User: The target is the NIF system FeS cluster assembly NifU C-terminal domain-containing protein from Spiroplasma.

Target sequence: MEIKELEQKVKDILDQLRVYVTQDGGDMEFVALKDRIVYIRLLGNCVGCGLTEITYKEGIESILFEEFPYDIDGVELIM

Starting antibody Fv, numbered sequentially along each chain: VH: EVTLKESGPALVKPTQTLTLTCTFSGFSLSSSSGRVGWIRQPPGKALEWLANIDGDDDKYYNPSLKNRLTISKDTSKNQVVLTMTNMDPVDTATYYCARIIFDFFSVWGQGTMVTVSS VL: DIQMTQSPSSLSASVGDRVTITCLASEDIGFRLAWYQQKPGKAPKLLIYAADILQSGVPSRFSGSGSGTDYTLTISSLQPEDFATYYCQQDLSLPFTFGGGTKVEIK

The two are predicted to dock like this:
Amino acid sequence: MEIKELEQKVKDILDQLRVYVTQDGGDMEFVALKDRIVYIRLLGNCVGCGLTEITYKEGIESILFEEFPYDIDGVELIM
Amino acid sequence: EVTLKESGPALVKPTQTLTLTCTFSGFSLSSSSGRVGWIRQPPGKALEWLANIDGDDDKYYNPSLKNRLTISKDTSKNQVVLTMTNMDPVDTATYYCARIIFDFFSVWGQGTMVTVSS
Amino acid sequence: DIQMTQSPSSLSASVGDRVTITCLASEDIGFRLAWYQQKPGKAPKLLIYAADILQSGVPSRFSGSGSGTDYTLTISSLQPEDFATYYCQQDLSLPFTFGGGTKVEIK
């Protein structure tokens, strides 16, 4: 899959997954896709909530691994 | 590969306590992505959510059954245990455990049928 | 509690038909909706989450749509293996609740 196509598909999925973040009073944004790692930023009320951030990171990773098993190696949070 | 399997008695008498064990593989309850829930389905009827447990040992119960349910985990054995007190014939159902991602049930066990009868 | 109402409760269809199943929530659930398929004697299988995201391994003939309180599962061309009961679930708030199910039968 081309990197531009992969990036757009990842952005589309992340936009739809916002429903899980905004209900907790936060938001998230795509930052970058680099070296098979998706970088995201969490925003709003849950910023700095360690367990909540881990929940979102691991949930998003699980979904992206299933959708892109050969193209994505992980998700990382950027401050 | 994520799998889950329910185990427990097939027959329980009214007023007795039901104990069900969910044994799973392919993920760990030591992380928040390792959340597990219980759902039941009476024969020919809709699904009913019972309880969730997460890696931080936070526990959530259906309010209609809250006083009857206890959920616990053994992370070293990859097991979650559900206990339901004061069983009644209306509690006859297939009981499922499932892996939770966010708040939906991504992978389900095969289910175990529990009949509550004299 | 958020009530989920599915319609129809059952339908008969032929292989190749386009099938549409509706799920109505008693309040706005903000795309927090999952669809499950259940065959007789089997556990439910996740088809769709977040209203329109197709679970990995699920055929592309399945699609979800909707917003607010009104959501739809569509099967664009029904296959023999699609005869099953379908359930929606809101995952916005506790208690998580399911629709009553829609049984899809062979015509």

Expert: Every structure and outcome here comes from computation, and none from experiment.

User: How is predicted binding affected by heavy-chain S33A and F102L?

Expert: Positively, so this mutant becomes the incumbent. In CDR-H1, A33 keeps serine's backbone hydrogen bond to target E58. In CDR-H3, L102 still meets target Y20, Y56 and G59 but gives up L17, I60 and I63. Heavy-chain F104 gains target I63, while light-chain A50 loses its hold on Y20. Leucine may fit these helices more comfortably, though this mutant doesn't separate the edits.

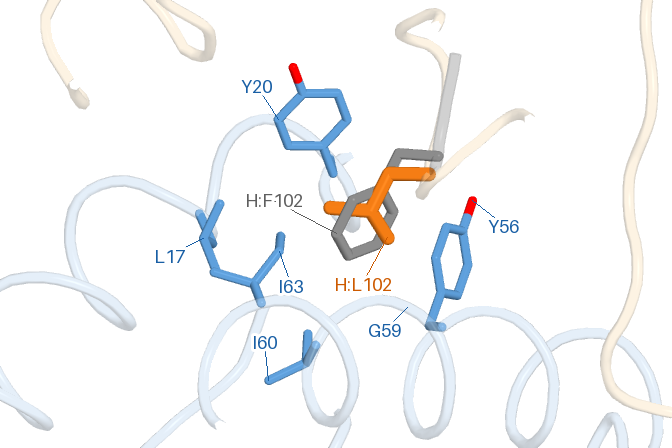
Heavy-chain F102L, with the old side chain gray, the new one orange, and target L17, Y20, Y56, G59, I60 and I63 blue. Each close-up shows one of several predicted models, with close polar atoms joined by dashes; the discussion ignores those that don't recur across predictions.

User: Is the modelled effect of light-chain Q55K on affinity positive, negative, or null?

Expert: Positive, and the edit is kept. This CDR-L2 glutamine hydrogen-bonds to target E66, and lysine turns that into a salt bridge. Pairing opposite charges probably explains the gain.

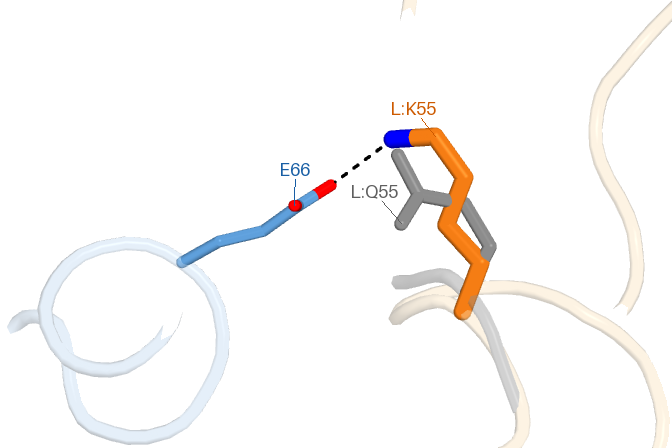
Light-chain Q55K beside target E66.

User: Suppose someone swaps in light-chain Y49H. Is that a predicted upgrade for binding?

Expert: No, a downgrade, so the incumbent stays. Either ring at this framework position rests against target I63, and the contacts don't explain the loss.

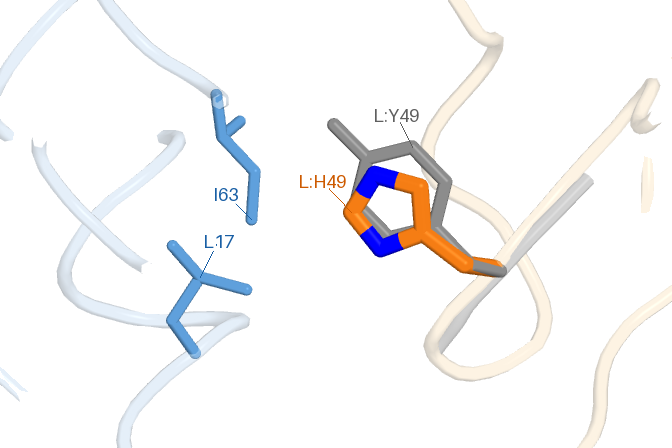
Light-chain Y49H with target L17 and I63.

User: How do heavy-chain I101N and F104Y affect computed binding?

Expert: Negatively, and neither is kept. N101 adds a hydrogen bond to the backbone of target G59, and Y104 stays against Y20, but both CDR-H3 positions lose target I63. The new polar bond may be poor compensation for that hydrophobic contact.

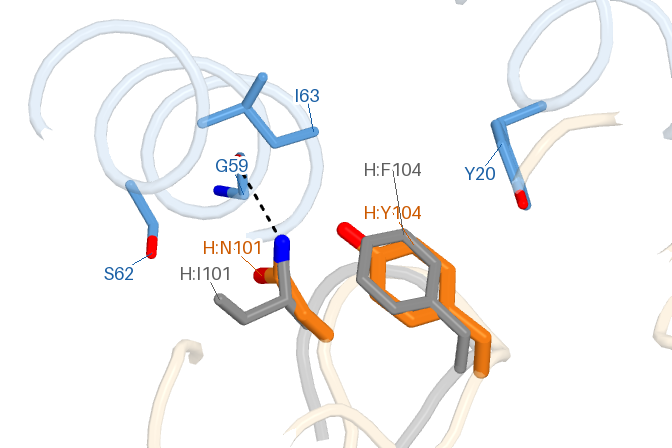
Heavy-chain I101N and F104Y with target Y20, G59, S62 and I63.

User: Is light-chain G30W positive, negative, or null for predicted affinity?

Expert: Negative, so glycine stays. This CDR-L1 position only grazes target V19 with either residue. The large ring adds no real contact, and the reason for the decline is unclear.

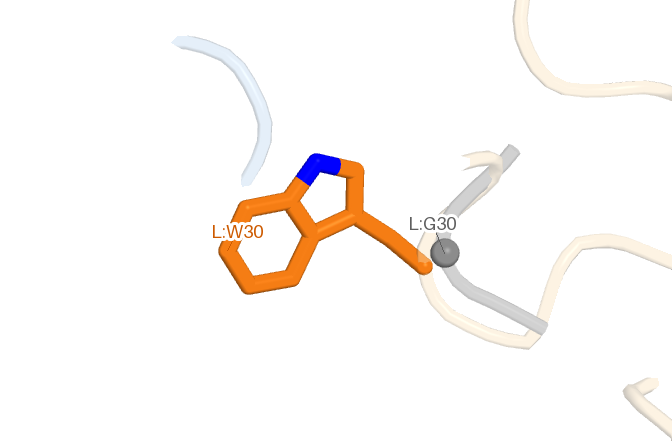
Light-chain G30W, with no target residue near enough to draw.

User: Would light-chain A50L be an upgrade for modelled binding?

Expert: No, a large downgrade, and it is dropped. In CDR-L2, alanine only brushes target Q16 and Y20, whereas leucine presses against Q16, L17, V19 and Y20. Meanwhile light-chain D52 loses its hydrogen bond to target Q16, light-chain F31 loses V19, and heavy-chain L102 trades Y56 for I63. The extra bulk seems to push neighbouring contacts out of place.

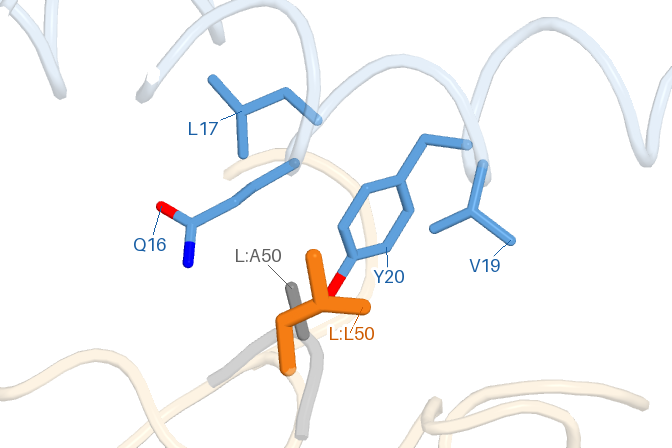
Light-chain A50L with target Q16, L17, V19 and Y20.

User: How is expected binding affected by heavy-chain R35N and L102Y?

Expert: Negatively, so the incumbent holds. In CDR-H1, R35 leans on target T55, while asparagine has no stable partner. Y102 reaches target L17 and I63 and hydrogen-bonds to the backbone of Y56 and I60. Other contacts shift too: heavy-chain R99 gains a salt bridge to target E66, and heavy-chain D56 loses L51. Losing arginine's reach or crowding in a ring could outweigh the new bonds.

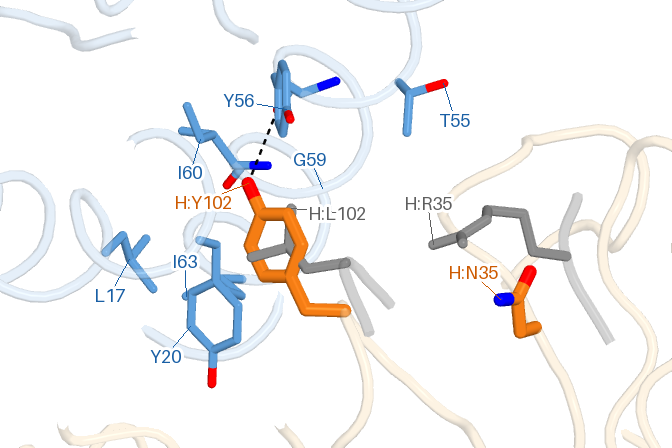
Heavy-chain L102Y and R35N with target L17, Y20, T55, Y56, G59, I60 and I63.

User: Is the computed effect of light-chain L54N on affinity positive, negative, or null?

Expert: Null, and the incumbent keeps leucine. This CDR-L2 residue only skims target E67, and asparagine makes no lasting contact, so there is probably little to lose. Light-chain D52 also drops its hydrogen bond to target Q16, without evident cost.

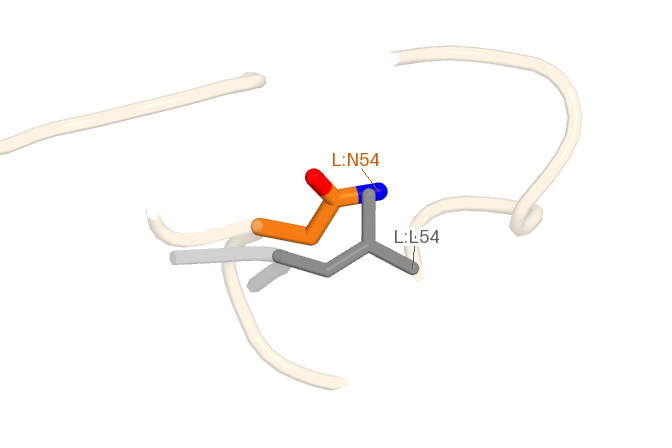
Light-chain L54N, with no target residue within drawing range.

User: Suppose light-chain Y49F and D91I go in together. Is that an upgrade for predicted binding?

Expert: No, a steep downgrade, and both are discarded. In the incumbent, Y49 touches target I63, and D91 in CDR-L3 hydrogen-bonds to target Y20. The mutant cannot be placed reliably on the target, so its contacts are unknown. Removing polar groups here may be costly, but neither edit can be singled out.

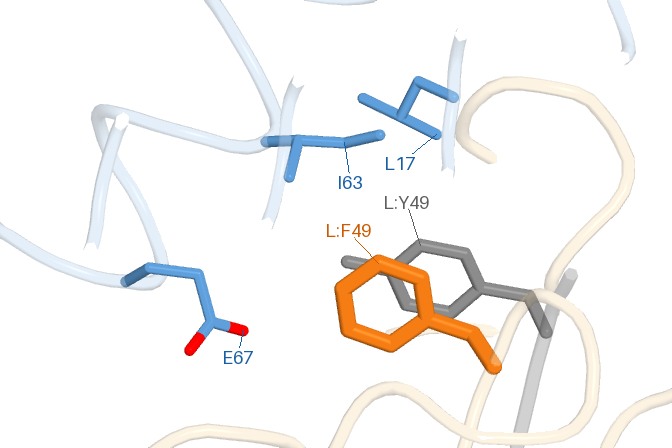
Light-chain Y49F with target L17, I63 and E67.

User: How do heavy-chain F104L and light-chain G30K affect modelled binding?

Expert: Negatively, so neither carries forward. F104 lies against target Y20 and I63, whereas leucine scarcely reaches Y20. K30, like glycine, stays at the fringe of target V19. Small rearrangements follow, including heavy-chain L102 meeting target I63. The lost ring is a plausible cause, though replacing glycine may also matter.

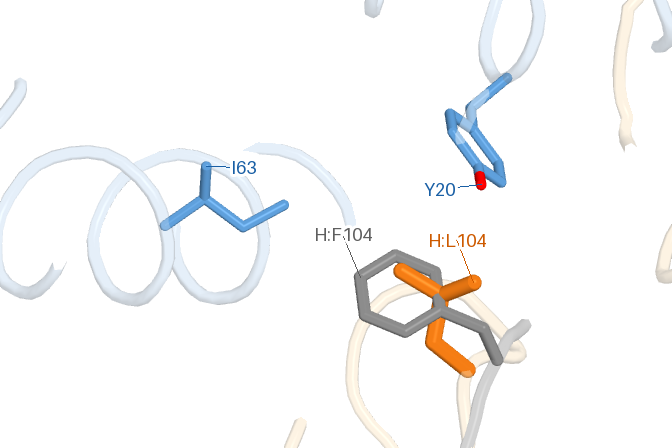
Heavy-chain F104L with target Y20 and I63.

User: Are heavy-chain R99Y and light-chain R32N together positive, negative, or null for expected affinity?

Expert: Strongly negative, and the incumbent stands. R99 in CDR-H3 hardly meets target S62, but R32 in CDR-L1 lies along target V19 and Y20 and hydrogen-bonds to Q23 and the V19 backbone. The mutant has no trustworthy modelled arrangement. R32 has more contacts to lose, though either edit could be responsible.

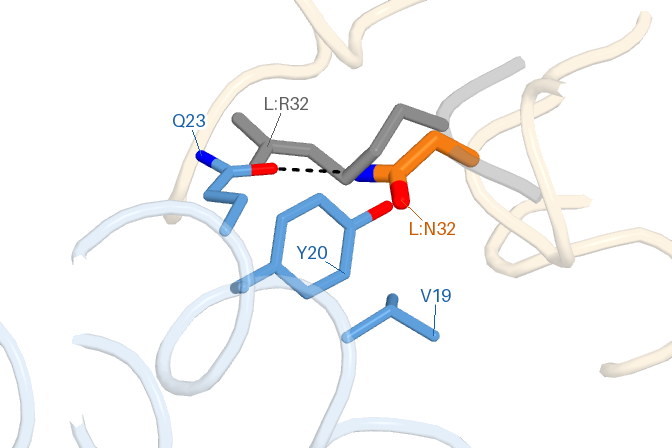
Light-chain R32N with target V19, Y20 and Q23.

User: Would heavy-chain D103F with light-chain I53F upgrade computed binding?

Expert: Yes, an upgrade, and this is the new incumbent. In CDR-H3, D103 only grazes target Y20, while phenylalanine settles against Y20 and L51. In CDR-L2, position 53 goes from target Q16 and L17 to I13, Q16 and E67. Target Y20 also switches its hydrogen bond from light-chain D91 to the light-chain A50 backbone. Both rings plausibly cover more hydrophobic surface.

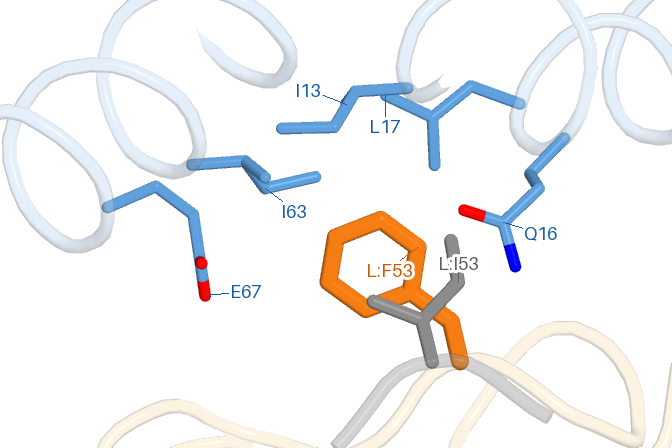
Light-chain I53F with target I13, Q16, L17, I63 and E67.

User: How is predicted binding affected by heavy-chain F103E?

Expert: Negatively, so F103 stays. Glutamate keeps target L51 but loses Y20, whose hydrogen bond returns from light-chain A50 to D91. This suggests that the space between target Y20 and L51 suits an aromatic ring better than an acid.

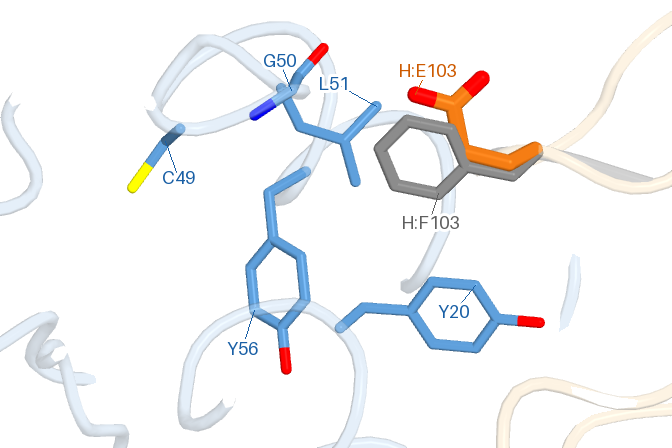
Heavy-chain F103E with target Y20, C49, G50, L51 and Y56.

User: Is the modelled effect of heavy-chain R35N plus light-chain F53L on affinity positive, negative, or null?

Expert: Negative, and both are left behind. L53 touches target Q16 and L17 but lacks the ring's reach to I13 and E67. Heavy-chain position 35 is marginal to the interface before and after. The shorter reach at 53 may be the cause, but R35N appears in an earlier losing mutant too.

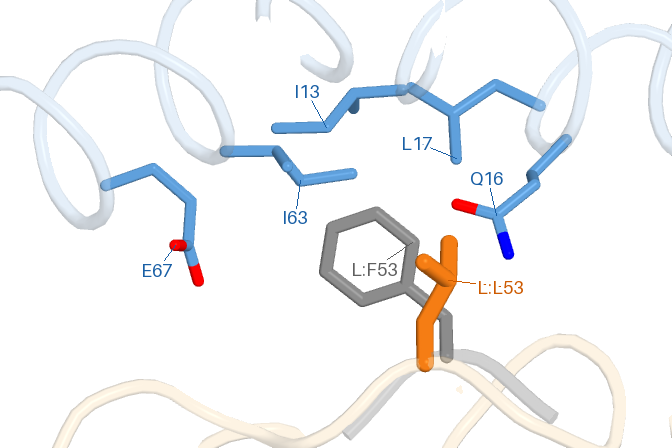
Light-chain F53L with target I13, Q16, L17, I63 and E67.

User: Suppose someone swaps in heavy-chain S31N and S32P. Is that an expected upgrade for binding?

Expert: No, a downgrade, so both CDR-H1 serines remain. N31 gains a hydrogen bond to target E58, which serine only brushes. P32 touches target I54 but loses serine's backbone hydrogen bond to T55. Proline lacks a backbone NH and restricts loop shape, which might offset that gain.

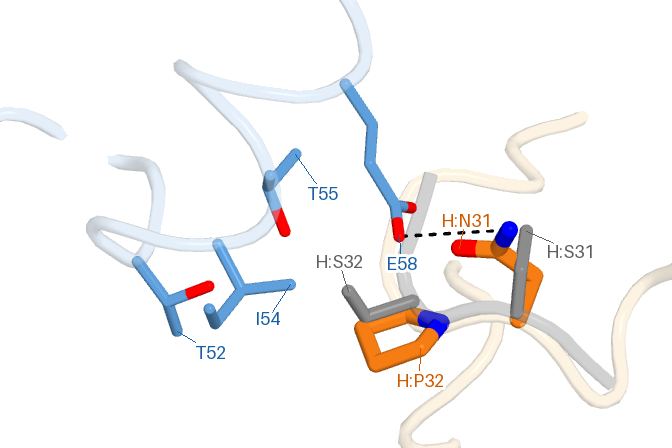
Heavy-chain S32P and S31N with target T52, I54, T55 and E58.

User: How does heavy-chain L102F affect computed binding?

Expert: Very negatively, so leucine stays. Phenylalanine adds target L17, I60 and I63 to leucine's Y20, Y56 and G59, and light-chain R32 and D91 regain hydrogen bonds. Those contacts don't explain the drop, though crowding is possible. As a lone edit, this reversal shows that leucine is favored in this incumbent.

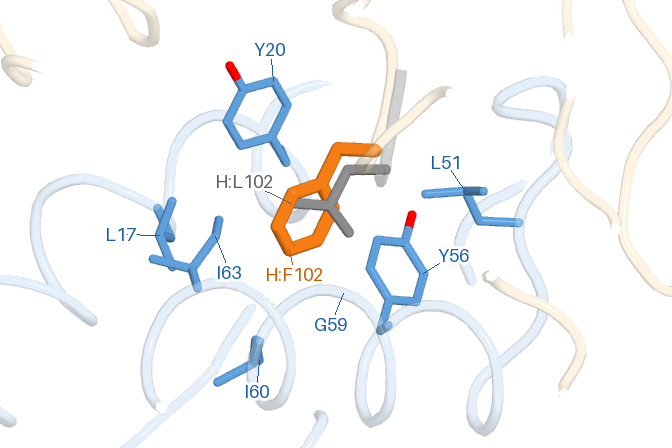
Heavy-chain L102F with target L17, Y20, L51, Y56, G59, I60 and I63.

User: On this incumbent, is light-chain Y49H positive, negative, or null for predicted affinity?

Expert: Positive, and it is kept. Tyrosine rests on target I63, whereas histidine now sits against Y20 and hydrogen-bonds to it. Light-chain F53 also gains target L17 and I63. The same edit loses without heavy-chain D103F and light-chain I53F, so its value appears to depend on one or both, perhaps because F53 covers the surface tyrosine vacates.

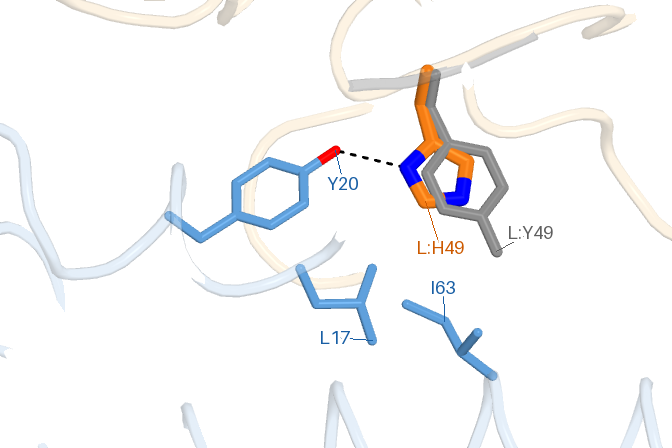
Light-chain Y49H with target L17, Y20 and I63.

User: Which design comes out best, and what does this target want from a binder?

Expert: The best carries heavy-chain S33A, F102L and D103F with light-chain Y49H, I53F and Q55K, and is predicted to bind far better than the start.

Its sequence: VH: EVTLKESGPALVKPTQTLTLTCTFSGFSLSSSAGRVGWIRQPPGKALEWLANIDGDDDKYYNPSLKNRLTISKDTSKNQVVLTMTNMDPVDTATYYCARIILFFFSVWGQGTMVTVSS VL: DIQMTQSPSSLSASVGDRVTITCLASEDIGFRLAWYQQKPGKAPKLLIHAADFLKSGVPSRFSGSGSGTDYTLTISSLQPEDFATYYCQQDLSLPFTFGGGTKVEIK

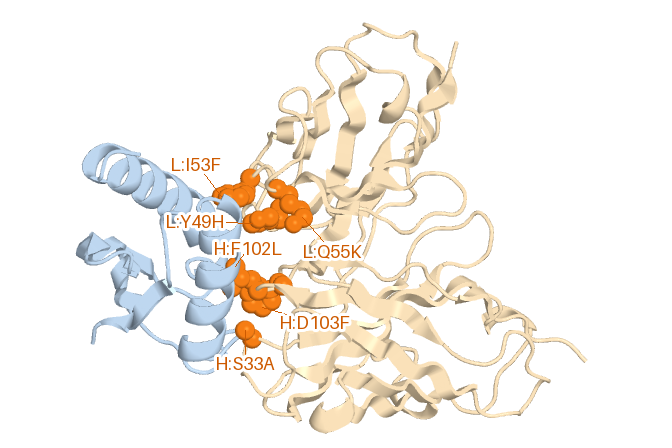
The whole final complex, with the target pale blue, the binder pale orange, and side chains that differ from the start as orange spheres.

The predictions favor hydrophobic cover around target Y20, L51, Y56, G59 and I63, supplied by heavy-chain I101, L102, F103 and F104. Size matters by position: leucine is preferred at 102, and phenylalanine at 103 and probably 104. Light-chain F53 extends that cover to target I13 and L17, while light-chain F31 and R32 flank V19.

They also favor well-placed polar partners: light-chain K55 for target E66, and light-chain H49 for Y20 once the new phenylalanines are present. Backbone hydrogen bonds join light-chain A50 to target Y20 and heavy-chain A33 to E58.

They disfavor bulk at light-chain 30 and 50, an aromatic ring at heavy-chain 102, and an acid at heavy-chain 103. Paired edits also suggest caution in replacing light-chain R32 or D91, or heavy-chain S32 or R35. Extra contacts alone are a poor guide, since some of the largest predicted losses come from side chains that touch more of the target.